# Reading a nanobody interface on a mycobacterial cullin

The target is a cullin, an E3 ubiquitin ligase subunit, from Mycobacteriaceae: MDLVDPGAESPRETWLRLLLIRAGFPRPQTQIPVYDEYGQLVAVIDMGWAGIKVGVDYEGDHHRTDRRTFNKDIKRAEALTELGWTDVRVTVEDTEGGIIWRVSAAWQRRT

The starting nanobody is: DVQLVESGGGLVQPGGSLRLSCAASESDFSKTNMAWYRQGPGEQRELVAVILPDNARYYADSVKGRFTISRDNAKNMVYLLMSNLRPEDTAVYYCNRLVPNPWGQGTQVTVSS

Computed backbone of the complex, before any changes:
């Protein structure tokens, strides 16, 4: 049961979660569903801390120039912002230090 | 009950050096990340340098190559060695964790000709 946490988690998501733990952040929740005021699912966040509404998403390579995917990403970001979330989006181009920096900034806004 | 006491600030000329110290009362200091932050006049507090328990070190781009964070686990101390100081480094400097405890008083660094 304890190992079910990253059941659908990719190797890149596992790496990111372990980085946050190693850096000393509290253990993040994974696969966090976010619902709007009508009960509609607007996003599933890869990992984060729901109590302070800080999320961290790993952007995979499948996020290409596809018009439909691009529009969906915009609407997702707007919905999360409207619901009070700060969502840190990580790509392959981010360094460990850069990730730690951005997540720390998100925590500071919640303190 | 964690307390953070920063010291070592002062007035220094551009190009000069200063070494800041932080005494931390962490119960398990050797397993705690530590960081230095700074806050200039009218600005938000910004992260400057981080040292992880495994001694990995990270720096803001604006200070990379000029500042060095270090720690002494036997004394529960964190240090920031600042070299080649510039007027834009003028700020109150604070130590804390990445998930902050209550802030200490900080130590003022003023870089002025």
């Amino acid at each position: 049961m304890d190992l079910v946490d990253p059941g659908a988690e990719s190797p890149r998501e596992t790496w990111l979660r372990l980085l946050l733990i190693r850096a000393g952040f509290p253990r993040p929740q994974t696969q966090i569903p976010v619902y709007d005021e009508y009960g509609q699912l607007v996003a599933v966040i890869d990992m984060g801390w729901a109590g302070i509404k800080v999320g961290v998403d790993y952007e995979g390579d499948h996020h290409r120039t596809d018009r439909r995917t691009f529009n969906k990403d915009i609407k997702r970001a707007e919905a999360l912002t409207e619901l009070g979330w700060t969502d840190v989006r990580v790509t392959v181009e981010d360094t460990e230090g850069g990730i730690i920096w951005r997540v720390s900034a998100a925590w500071q806004r919640r303190t | 009950d964690v307390q953070l006491v920063e010291s070592g600030g002062g007035l220094v000329q551009p190009g000069g050096s200063l070494r800041l110290s932080c005494a931390a009362s962490e119960s398990d200091f050797s397993k705690t990340n530590m960081a230095w932050y700074r806050q200039g006049p009218g600005e938000q507090r910004e992260l400057v340098a981080v040292i992880l328990p495994d001694n990995a070190r990270y720096y803001a781009d604006s200070v990379k190559g000029r500042f060095t964070i270090s720690r002494d686990n036997a004394k529960n101390m964190v240090y920031l060695l600042m070299s080649n100081l510039r007027p834009e480094d003028t700020a109150v400097y604070y130590c804390n964790r990445l998930v902050p405890n209550p802030w200490g008083q900080g130590t003022q660094v003023t870089v002025s000709s």

The site has two parts: a target helix presenting Gly97, Ile100, Trp101, Ser104, Trp107 and Gln108, and a neighbouring stretch where another helix ends at Ala23 and runs into the loop Gly24 to Pro26. The nanobody meets this largely nonpolar surface with all three CDRs and part of its framework. Numbering is sequential along each chain and follows no antibody scheme. All structures and binding effects here are computed, and none has been measured.

## 1. Leucine 52 to phenylalanine

Predicted affinity is far lower than for the starting design. Leu52 in CDR2 rests against target Ala23, and with phenylalanine the nanobody cannot be placed reliably. The ring may be too bulky for this spot.

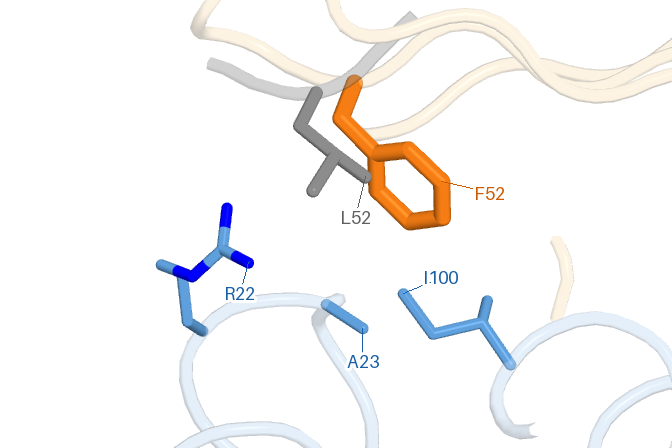
Leucine 52 to phenylalanine, with the old side chain gray, the new one orange, and target Arg22, Ala23 and Ile100 blue. Throughout, dashed lines are the polar contacts of just the one model drawn; the discussion ignores those that don't recur across predictions.

## 2. Tyrosine 58 to threonine

This candidate scores below the start. Tyr58 in CDR2 hydrogen-bonds to target Glu96 and lies across Gly97, Ile100 and Trp101. The variant yields no dependable complex, but threonine is probably too short to cover that stretch of helix.

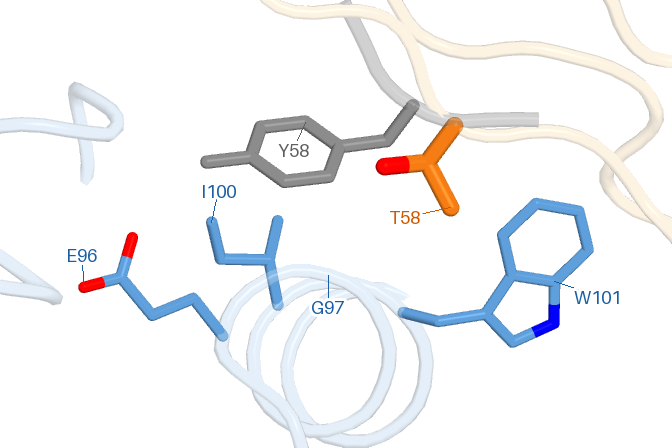
Tyrosine 58 to threonine, beside target Glu96, Gly97, Ile100 and Trp101.

## 3. Leucine 52 to phenylalanine, leucine 98 to asparagine, valine 99 to tryptophan

Together these are predicted to be severely damaging. In CDR3, Leu98 contacts target Phe25 and Ile100, while Val99 contacts Phe25 and Trp107. The new arrangement is uncertain, and since Phe52 is already damaging alone, the CDR3 substitutions cannot be judged separately.

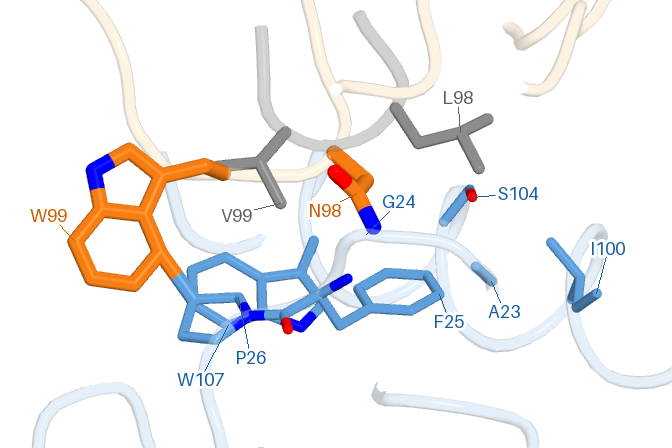
Leucine 98 to asparagine and valine 99 to tryptophan, near target Phe25, Ile100 and Trp107.

## 4. Valine 99 to threonine

Predicted affinity is higher, and this candidate becomes the current lead. Threonine keeps valine's branched shape and sits against the same target residues, Phe25 and Trp107. Its hydroxyl may suit a partly exposed position, though the contacts do not explain the gain.

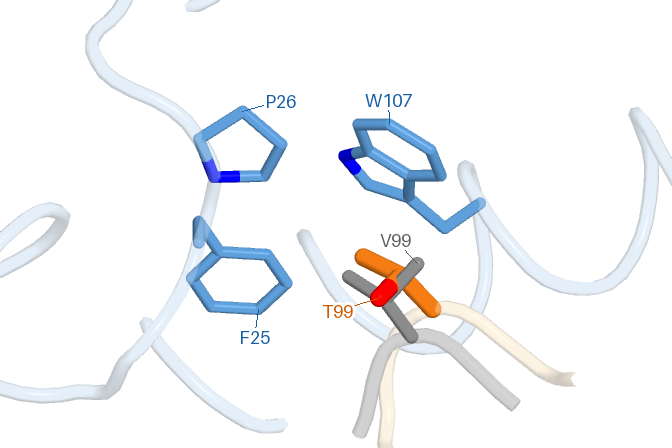
Valine 99 to threonine, with target Phe25, Pro26 and Trp107.

## 5. Lysine 31 to glycine

The substitution is predicted to be tolerated, with no real gain, so lysine stays. Neither residue at this CDR1 position holds a lasting contact with the target.

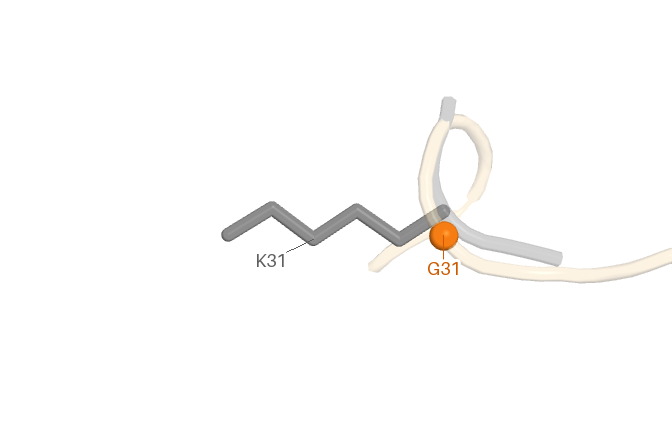
Lysine 31 to glycine, with no target residue near enough to draw.

## 6. Proline 53 to tyrosine

This candidate scores far below the current lead. Pro53 only grazes target Arg22 and Ala23, yet its replacement leaves the binding mode unresolved. Proline may matter more for shaping CDR2 than for direct contact.

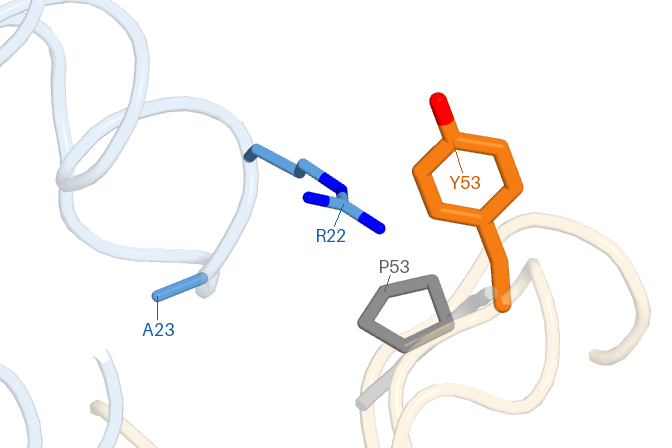
Proline 53 to tyrosine, next to target Arg22 and Ala23.

## 7. Valine 50 to aspartate

Predicted affinity is much lower. Val50 in CDR2 lies against target Trp101, and no convincing complex emerges with aspartate. The likely cost is burying a charge against an aromatic ring.

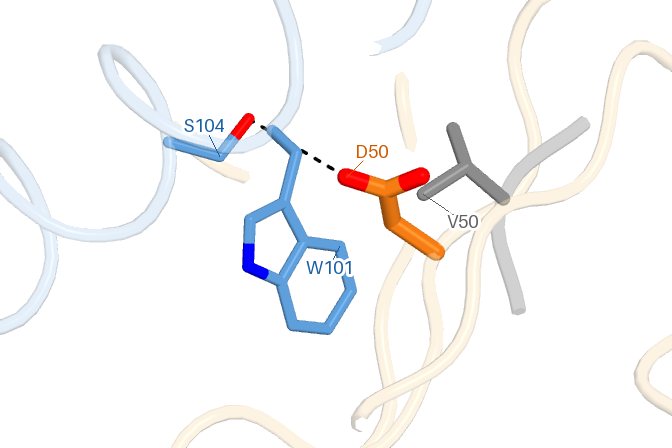
Valine 50 to aspartate, with target Trp101 and Ser104.

## 8. Asparagine 33 to isoleucine, arginine 57 to alanine, proline 100 to glycine

The combination is predicted to be advantageous, and all three substitutions enter the current lead. In CDR1, Asn33 hydrogen-bonds to the backbone of target Ala23, whereas Ile33 lies along Ala23, Gly24 and Phe25. Binder position 57 has no persistent contact either way, and Gly100 gives up proline's faint touch on target Thr111.

Elsewhere, binder Leu47 gains target Ser104 and Ala105, and binder Leu52 gains target Ile100. The salt bridge from binder Asp54 to target Arg22 disappears, as does the contact of binder Thr99 with target Phe25. Broader nonpolar packing plausibly outweighs these losses, but no single substitution can take the credit.

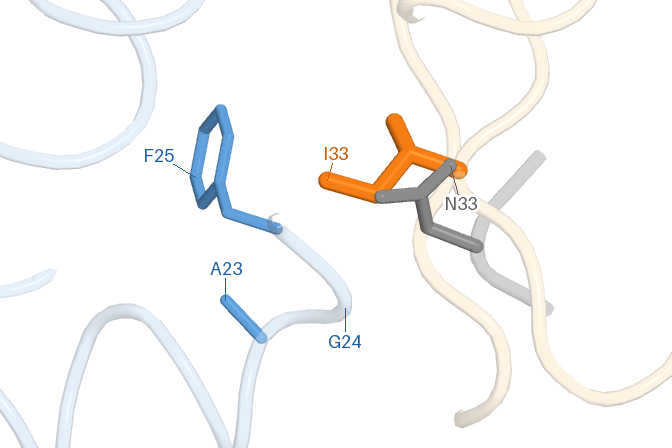
Asparagine 33 to isoleucine, alongside target Ala23, Gly24 and Phe25.

## 9. Proline 53 to leucine

Leucine scores below the current lead. It settles against target Gly24, where proline merely brushes Ala23. The added contact does not pay, which again suggests that proline's backbone constraint is useful.

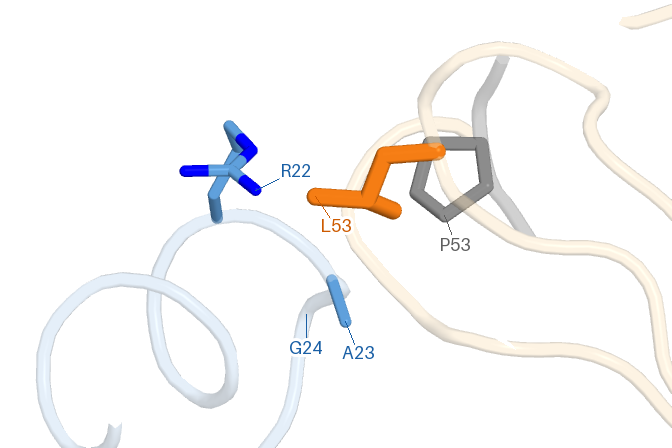
Proline 53 to leucine, near target Arg22, Ala23 and Gly24.

## 10. Aspartate 54 to threonine

Predicted affinity is essentially unchanged, and the substitution is not kept. Asp54 in CDR2 has already lost its salt bridge in the current lead, and threonine finds no regular partner either.

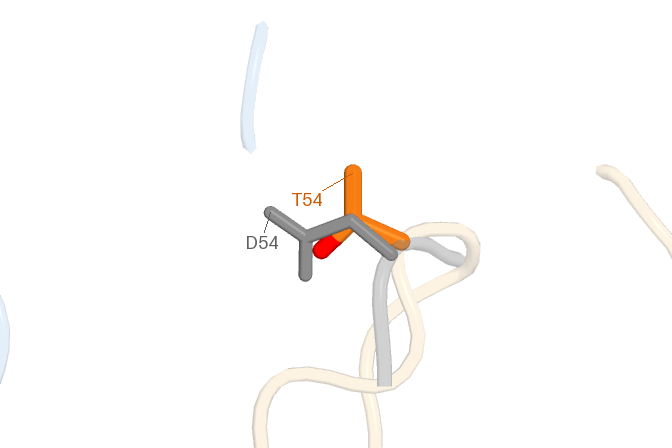
Aspartate 54 to threonine, with no target residue in drawing range.

## 11. Leucine 98 to valine

This candidate scores above the current lead and replaces it. Binder Leu98 contacts target Phe25, Ser104 and Trp107, and valine keeps only Ser104 and Trp107. A compact nonpolar side chain may fit more easily against the helix while binder Ile33 covers target Phe25, although that is an inference.

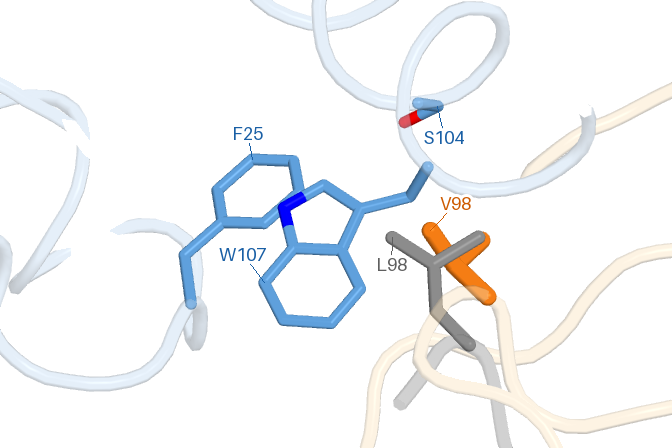
Leucine 98 to valine, with target Phe25, Ser104 and Trp107.

## 12. Proline 53 to leucine, tyrosine 58 to glycine, threonine 99 to isoleucine

This set is predicted to be strongly damaging. In the current lead, Tyr58 covers target Gly97, Ile100 and Trp101, and Thr99 meets target Pro26 and Trp107. The variant has no trustworthy placement. Leu53 is unfavourable alone and removing the ring probably adds to the harm, while the effect of Ile99 is unknown.

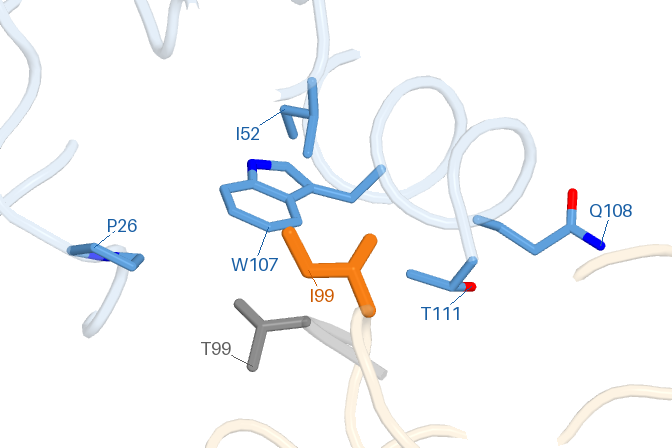
Threonine 99 to isoleucine, laid onto the earlier design's pose, near target Pro26, Trp107 and Gln108.

## 13. Tyrosine 59 to asparagine

The candidate scores about level with the current lead, which stays. Unlike its CDR2 neighbour Tyr58, position 59 only skims target Trp101, whichever of the two residues it holds.

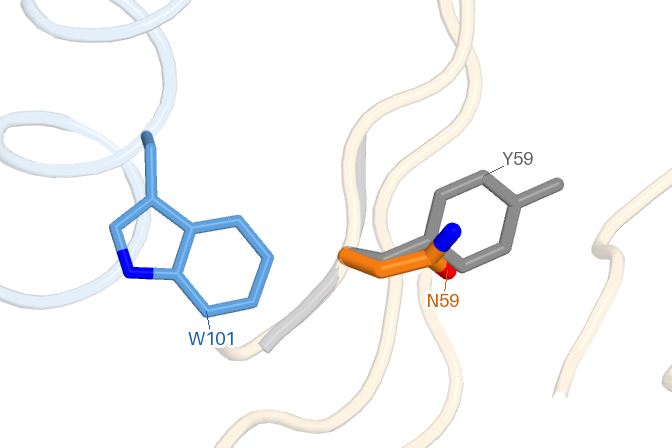
Tyrosine 59 to asparagine, beside target Trp101.

## 14. Valine 50 to leucine, proline 53 to threonine, valine 98 to serine

Here predicted affinity is far lower. Binder Leu50 reaches target Ile100 as well as Trp101, and Thr53 grazes target Arg22 instead of Ala23. Ser98 trades valine's packing against target Ser104 and Trp107 for glancing contacts.

In the framework, Arg45 loses its backbone hydrogen bond to target Gln108, and Leu47 loses target Ser104 and Ala105. The hold on the helix seems to loosen, though the responsible substitution is not isolated.

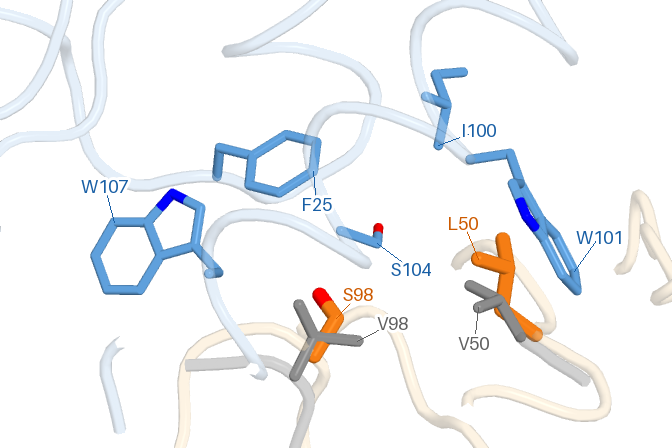
Valine 98 to serine and valine 50 to leucine, with target Ile100, Trp101, Ser104 and Trp107.

## 15. Asparagine 101 to glycine

Glycine is predicted to be tolerated but brings no advantage and is not carried forward. This CDR3 position makes no stable target contact before or after. Binder Val98 loses its contact with target Trp107, at no evident cost.

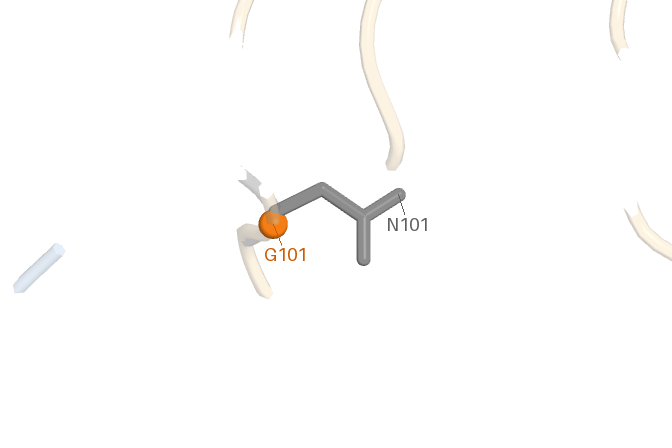
Asparagine 101 to glycine, with no target residue close enough to show.

## 16. Proline 53 to tyrosine, tyrosine 58 to phenylalanine, glycine 100 to lysine

The trio scores below the current lead. Phe58 preserves the ring's contacts with target Gly97, Ile100 and Trp101. Tyr53 lightly touches target Arg22 and Ala23, and Lys100 adds a marginal contact with target Arg110 to glycine's with Thr111. Given the earlier single substitutions, losing proline is the likeliest cause.

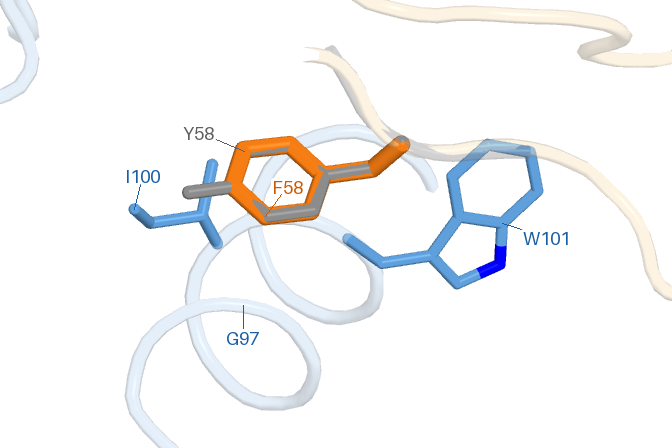
Tyrosine 58 to phenylalanine, against target Gly97, Ile100 and Trp101.

## What this target wants from a binder

The best design is candidate 11: DVQLVESGGGLVQPGGSLRLSCAASESDFSKTIMAWYRQGPGEQRELVAVILPDNAAYYADSVKGRFTISRDNAKNMVYLLMSNLRPEDTAVYYCNRVTGNPWGQGTQVTVSS

It carries Ile33, Ala57, Val98, Thr99 and Gly100. Its predicted affinity is far higher than that of the start, and its interface is modelled with moderate confidence.

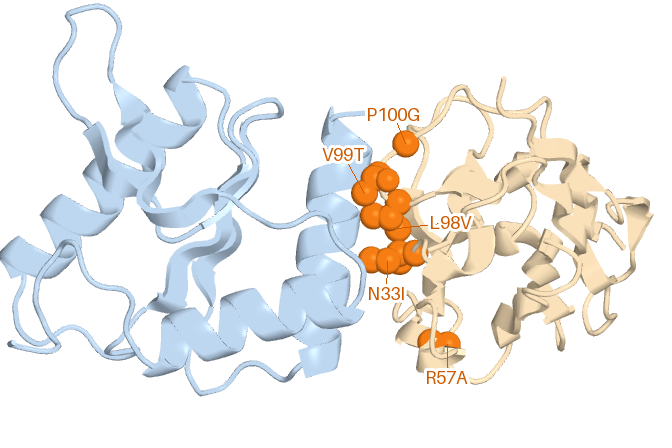
The final complex, with the target pale blue, the binder pale orange and side chains that differ from the start as orange spheres.

The predictions favor nonpolar cover around target Trp101, supplied by binder Leu47, Val50, Ala60 and an aromatic ring at 58. Further along the helix, framework Tyr37 and Arg45 hold target Gln108. Around target Ala23 to Phe25 they favor aliphatic side chains, Leu52 and Ile33, though the latter is tested only in combination. Near target Trp107 they favor small branched residues, valine at 98 and threonine at 99.

They disfavor aspartate at binder position 50, phenylalanine at 52, a small residue at 58, and replacement of Pro53. Binder positions 31, 54, 59 and 101 tolerate the substitutions tried, without predicted gain.